# Design review: a nanobody against a cytoplasmic protein

The target is identified only as a cytoplasmic protein, and the sequence may be one domain of it.

Target sequence: MKDYMENVLPLGSVVRVNFDEKVEYVITTRGVLLDDETFYDYGGVLHPVGLTAESYKLFNHSDIVEVKFEGYKNKIETQFAAKFKVWRNEFVEKVIEKNKEEKEEQLVEG

Starting nanobody, numbered sequentially along the chain: QVQLQESGGGLVQAGGSLRLSCAASGGTSSIVIMAWFRQAPGKAREFAAGIRWKGGKTDYEDSVKGRFTISRDNAKNTMYLQMNSLKPEDTAVYYCAAATVFYFGAGTNEGSYDYWGKGTQVTVSS

Here is the predicted structure of the unmutated complex.
Amino acid sequence: MKDYMENVLPLGSVVRVNFDEKVEYVITTRGVLLDDETFYDYGGVLHPVGLTAESYKLFNHSDIVEVKFEGYKNKIETQFAAKFKVWRNEFVEKVIEKNKEEKEEQLVEG
Amino acid sequence: QVQLQESGGGLVQAGGSLRLSCAASGGTSSIVIMAWFRQAPGKAREFAAGIRWKGGKTDYEDSVKGRFTISRDNAKNTMYLQMNSLKPEDTAVYYCAAATVFYFGAGTNEGSYDYWGKGTQVTVSS
Repeated sequence: MKDYMENVLPLGSVVRVNFDEKVEYVITTRGVLLDDETFYDYGGVLHPVGLTAESYKLFNHSDIVEVKFEGYKNKIETQFAAKFKVWRNEFVEKVIEKNKEEKEEQLVEG
Repeated sequence: QVQLQESGGGLVQAGGSLRLSCAASGGTSSIVIMAWFRQAPGKAREFAAGIRWKGGKTDYEDSVKGRFTISRDNAKNTMYLQMNSLKPEDTAVYYCAAATVFYFGAGTNEGSYDYWGKGTQVTVSS
């Protein structure tokens, strides 16, 4: 579902996510691309423990069910967020186009 | 473990060209991004050019844009840096680097790269 983003959350934001609703995560990373071209909007760590071998999780904005606290914003963060949204939207558009091609190929083979 | 080996460095006159190669081996299917960094005598190591392993999107440091071209040969697991219109200021040790995770905004930061070659010397005489 989430194919666009109104506002990217800043570092230090505290959120609850749909896959682990009993705990809160602190956002520590924005924009991760893995070796299989899977991308994630965020990386976060378990509040209040912070970074440990087991606490770091990757997730997308659409996984967030509640924003408990919105982190620090300044001019540099605003500029980063604008560039991130452009990059993310280009990546999302590429994935959508690839999915259309795969559906069209399946119909032709039919 | 990913292993990287640079080649193609040498001495060239200003205005000349060189092509650097970086051969990658061991675990190369996990590479997401590769880059060239360079270190001039007495200076910090700096980003020169990068290429995303899948999709092929490239990025260049401003001082080399238009003169250097980064590319990849998927069949050989090899990255190249074509360096044209070389200047004495391009004299440096050129390092190949690779990472298995790409972080937006961090591709020019050497700390984002886990695997490094030993470097190849490029010397541009005036």

All structures and outcomes here are computed predictions rather than measurements, so real binding may differ.

## 1. K54Y

K54Y, in the binder's CDR2, ranks far lower than the starting design. The original lysine sits near target K98, so removing its positive charge might be expected to relieve repulsion. With tyrosine, however, the nanobody cannot be placed reliably on the target, and the contacts do not explain why. K54 stays.

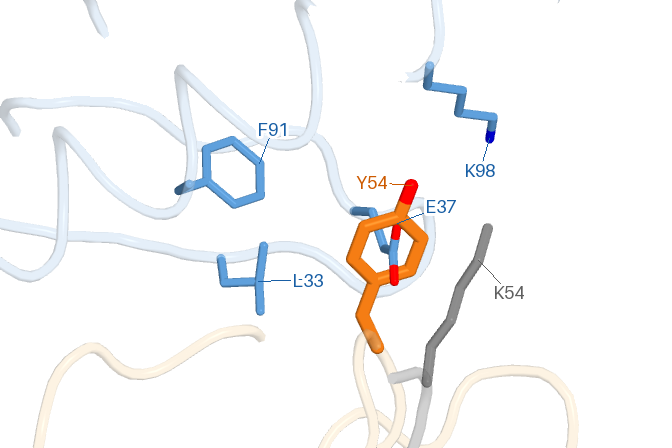
K54Y laid onto the earlier pose, with the old side chain gray, the new one orange, and target L33, E37, F91 and K98 blue. Only one of the repeated predictions is pictured each time, with dashes for its possible hydrogen bonds; the text goes by what most predictions agree on, which may be fewer bonds.

## 2. V32F

V32F, in CDR1, is a large predicted loss against the starting design. Binder V32 rests against target L33, L34 and D35, where a strand runs into a loop. Phenylalanine yields no dependable complex, possibly because its ring is too bulky for that space.

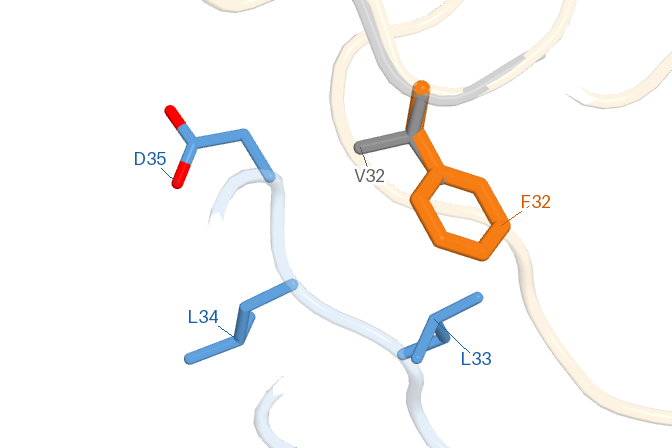
V32F laid onto the earlier pose, beside target L33, L34 and D35.

## 3. R52F

With R52F, in CDR2, predicted affinity increases. Arginine contacts target L33, while phenylalanine keeps that contact and also reaches W87 on a target helix. An aromatic ring probably suits these hydrophobic neighbours better than a charged group does. The change is carried forward.

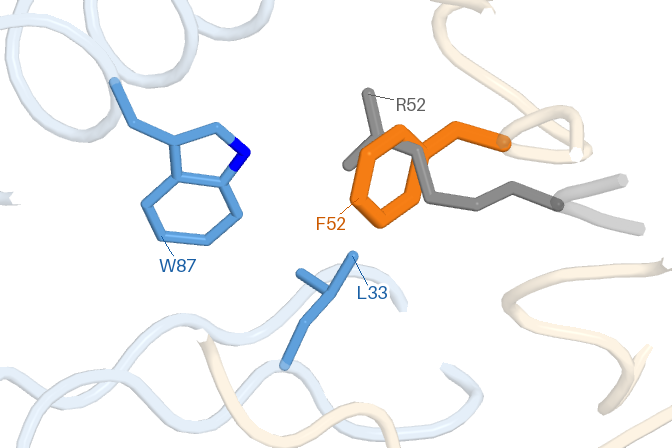
R52F with target L33 and W87.

## 4. K57Y

Adding K57Y, also in CDR2, gives a predicted gain. Lysine lies against target W87 and forms a salt bridge with E90. Tyrosine gives up the salt bridge and contacts both W87 and F91. Binder F52 now reaches target F91 too, while binder V32 loses target L34 and binder F102 loses its packing against target L33.

The larger aromatic cluster appears to outweigh these losses. R52F+K57Y becomes the best design so far.

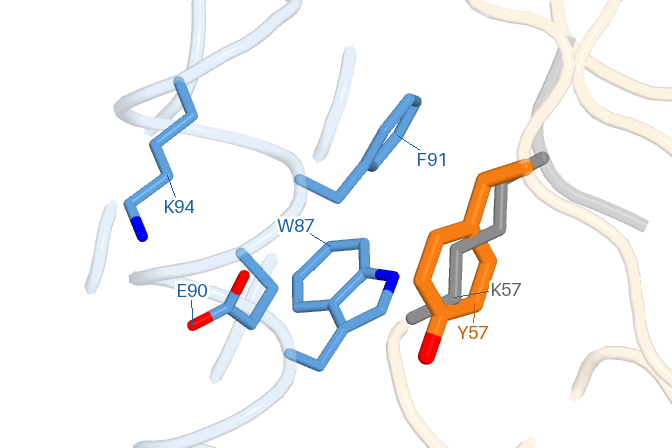
K57Y with target W87, E90, F91 and K94.

## 5. Y57I

Y57I ranks lower than the best design so far. Isoleucine contacts target K94 in place of W87 and F91, and binder F52 also loses F91. Hydrophobicity alone seems insufficient here, perhaps because a short, branched side chain cannot cover the helix face as a flat ring does. Y57 is kept.

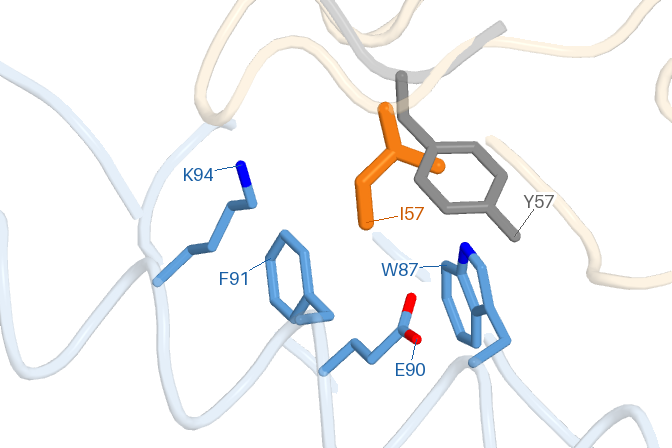
Y57I with target W87, E90, F91 and K94.

## 6. F104L

F104L, in CDR3, is predicted to impair binding severely. Binder F104 makes a backbone hydrogen bond with target G31 and nestles against G31, F80, K83, F84 and W87. The leucine design has no reliable binding position. Since leucine is also hydrophobic, this aromatic site may need the size and flat shape of the phenyl ring.

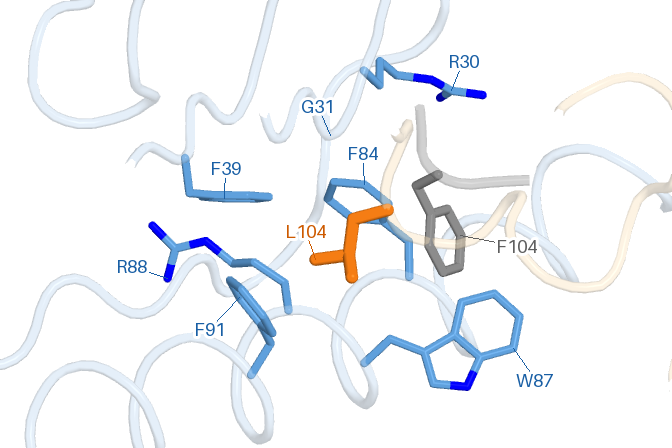
F104L with target R30, G31, F39, F84, W87, R88 and F91.

## 7. F52R

F52R, which restores the starting residue while keeping Y57, is a large predicted loss. Arginine still contacts target L33 and F91 but misses W87, and binder Y57 loses target F91. Binder S30 loses target D35, binder K54 shifts from target E37 to D36, and binder V32 regains target L34. Together with design 3, this suggests that phenylalanine suits this hydrophobic patch better whether position 57 is lysine or tyrosine.

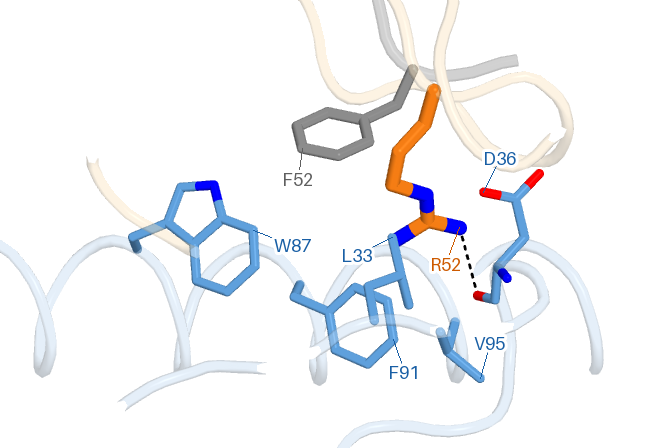
F52R with target L33, D36, W87, F91 and V95.

## 8. F104D

Predicted affinity decreases sharply with F104D. Where phenylalanine fits against target F80, K83, F84 and W87, aspartate leaves the whole placement uncertain. It offers little nonpolar surface, and burying its charge probably costs more than any pairing with target K83 could repay.

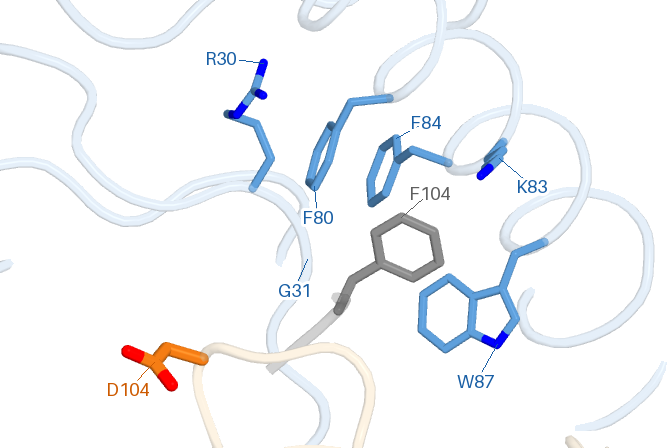
F104D laid onto the earlier pose, among target R30, G31, F80, K83, F84 and W87.

## 9. F104R

F104R ranks far below the best design so far, and no trustworthy complex emerges. Arginine can stack on aromatic rings, but here it would also bring a positive charge near target K83. Neither charge tested appears able to replace the phenyl ring's packing.

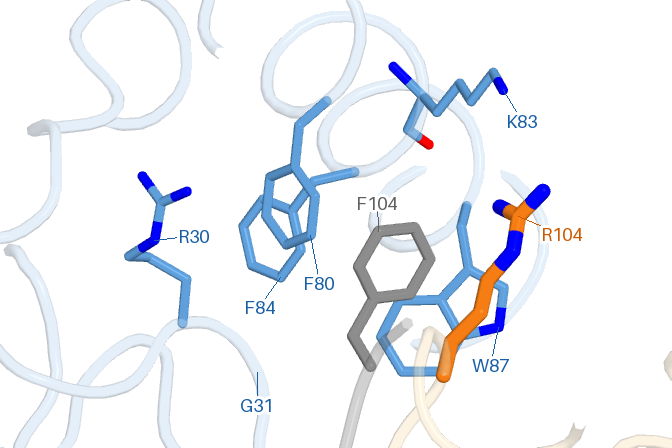
F104R laid onto the earlier pose, among target R30, G31, F80, K83, F84 and W87.

## 10. V32N

V32N in the binder brings a large predicted loss. Valine contacts target L33 and D35 in the best design so far. Asparagine keeps L33 and adds hydrogen bonds to the backbone of target L33 and L34, but both it and binder S30 lose target D35. The new bonds may not repay the lost packing and the cost of stripping water from an amide.

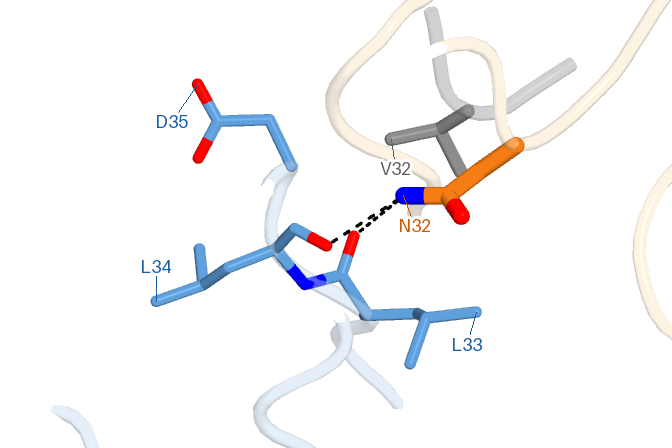
V32N with target L33, L34 and D35.

## 11. V101L

V101L, in CDR3, ranks far lower. Both side chains lie against target L34, so the contacts do not account for the drop. One possibility is that the shorter, beta-branched valine better supports the backbone shape that lets neighbouring binder F102 pair with the target strand.

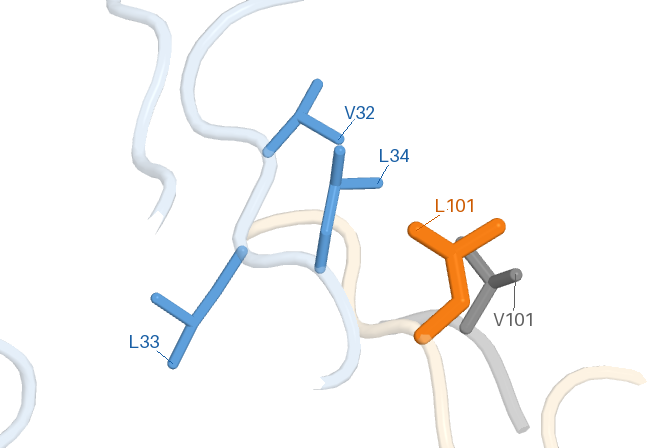
V101L with target V32, L33 and L34.

## 12. Y103L

With Y103L, in CDR3, predicted affinity decreases greatly. Leucine touches target T29 and V32 just as tyrosine does, which leaves the cause unclear. The broad ring may cover this strand surface better or help hold CDR3 in shape.

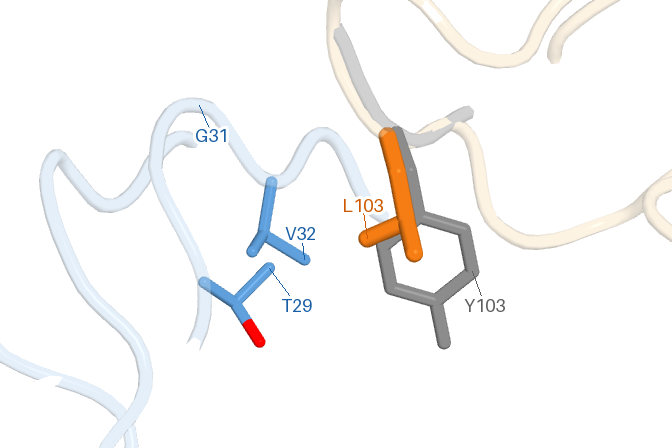
Y103L with target T29, G31 and V32.

## 13. V32F

V32F, now made on R52F+K57Y, is again a large predicted loss. Valine's contacts with target L33 and D35 give way to an uncertain placement, so the CDR2 changes do not rescue this substitution. Alongside V32N, the result suggests that the position prefers a side chain that is both small and nonpolar.

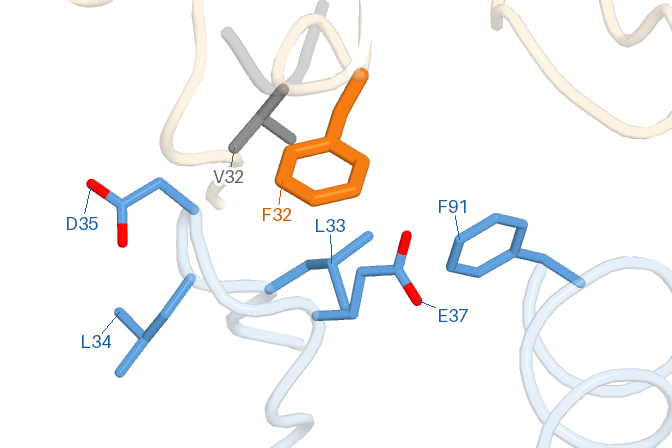
V32F with target L33, L34, D35, E37 and F91.

## 14. G55S

G55S, in CDR2, is predicted to improve binding. Glycine only grazes target F91 and V95, and serine adds an equally faint contact with E37. Elsewhere, binder V32 and F102 regain their packing against target L34 and L33, respectively. Binder S30 loses target D35, and binder F52 and Y57 both lose target W87.

These mixed shifts offer no clear explanation, though serine may restrict the loop's flexibility. R52F+G55S+K57Y becomes the best design so far.

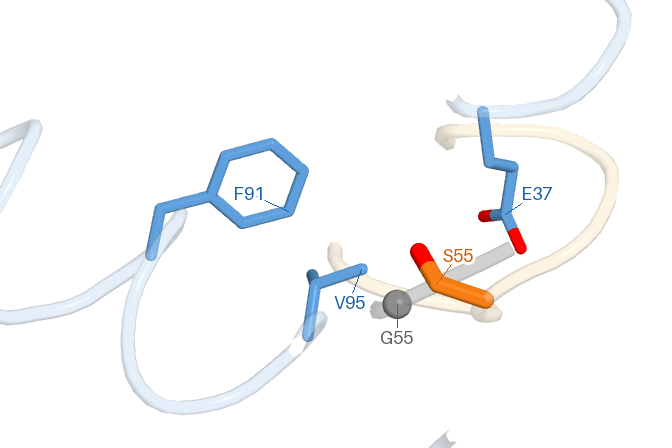
G55S with target E37, F91 and V95.

## 15. T108G

T108G, in CDR3, leaves the ranking essentially unchanged. Neither residue makes a consistent contact with the target, which probably explains the tolerance. The change is not carried forward.

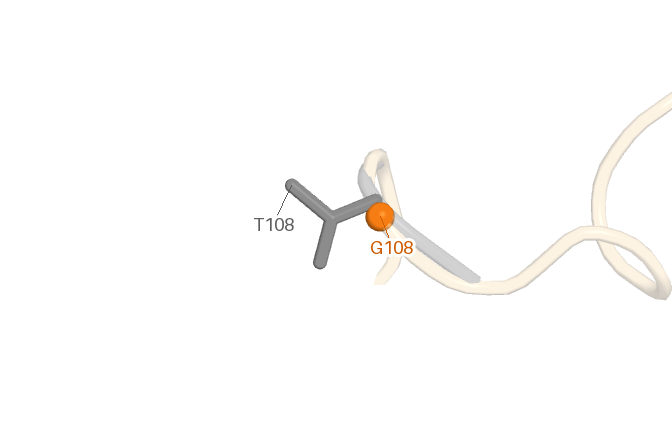
T108G, with no target residue close enough to be drawn.

## 16. F104H

F104H is predicted to impair binding greatly. Phenylalanine's contacts with target G31 and the helix give way to a poorly defined complex. Histidine is aromatic but smaller and more polar, so a ring alone seems insufficient. Taken with leucine, aspartate and arginine, it points to a need for size, flatness and hydrophobicity together.

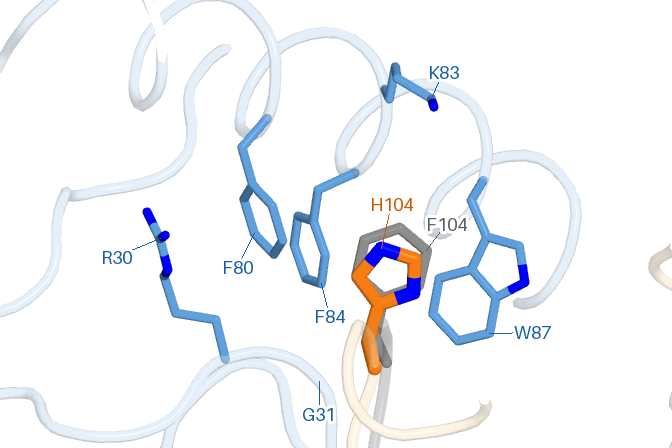
F104H with target R30, G31, F80, K83, F84 and W87.

## The best design

R52F+G55S+K57Y is the best design overall and ranks far higher than the start. Its interface is predicted with moderate confidence.

Final sequence: QVQLQESGGGLVQAGGSLRLSCAASGGTSSIVIMAWFRQAPGKAREFAAGIFWKSGYTDYEDSVKGRFTISRDNAKNTMYLQMNSLKPEDTAVYYCAAATVFYFGAGTNEGSYDYWGKGTQVTVSS

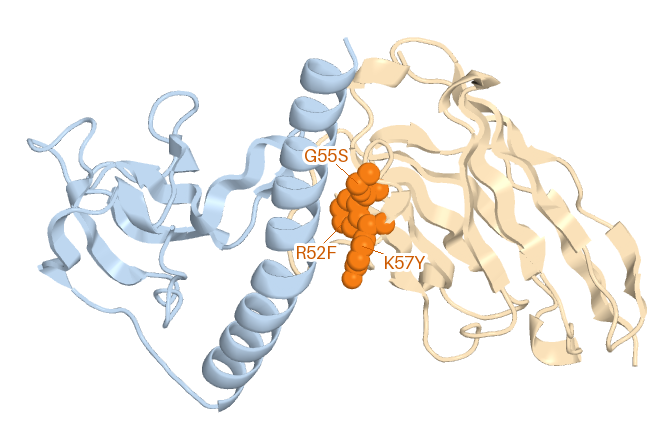
The whole final complex, with the target pale blue, the binder pale orange, and the side chains of R52F+G55S+K57Y as orange spheres.

## What this target wants from a binder

The predictions favor a CDR3 that pairs with the target's backbone, binder F102 with target L33 and binder F104 with target G31. Position 104 calls for phenylalanine against target F80, K83, F84 and W87, as every replacement tried is a large predicted loss. Along the target strands, the predictions favor compact valines at binder positions 32 and 101 against target L34, and tyrosine at 103 over target T29 and V32.

In CDR2, they favor aromatic residues facing the target helix, with F52 spanning target L33 and F91 and Y57 beside F91, even at the cost of a salt bridge. Serine is preferred to glycine at 55. Binder K54 is worth keeping, and in the final model it hydrogen-bonds to the backbone of target D35 and rests against E37.

The predictions argue against tyrosine at binder position 54, arginine at 52, either charge at 104, bulk or polarity at 32, leucine at 101, and aliphatic substitutes for the rings at 57, 103 and 104. Keeping the same contacts or adding hydrogen bonds does not guarantee that predicted affinity holds.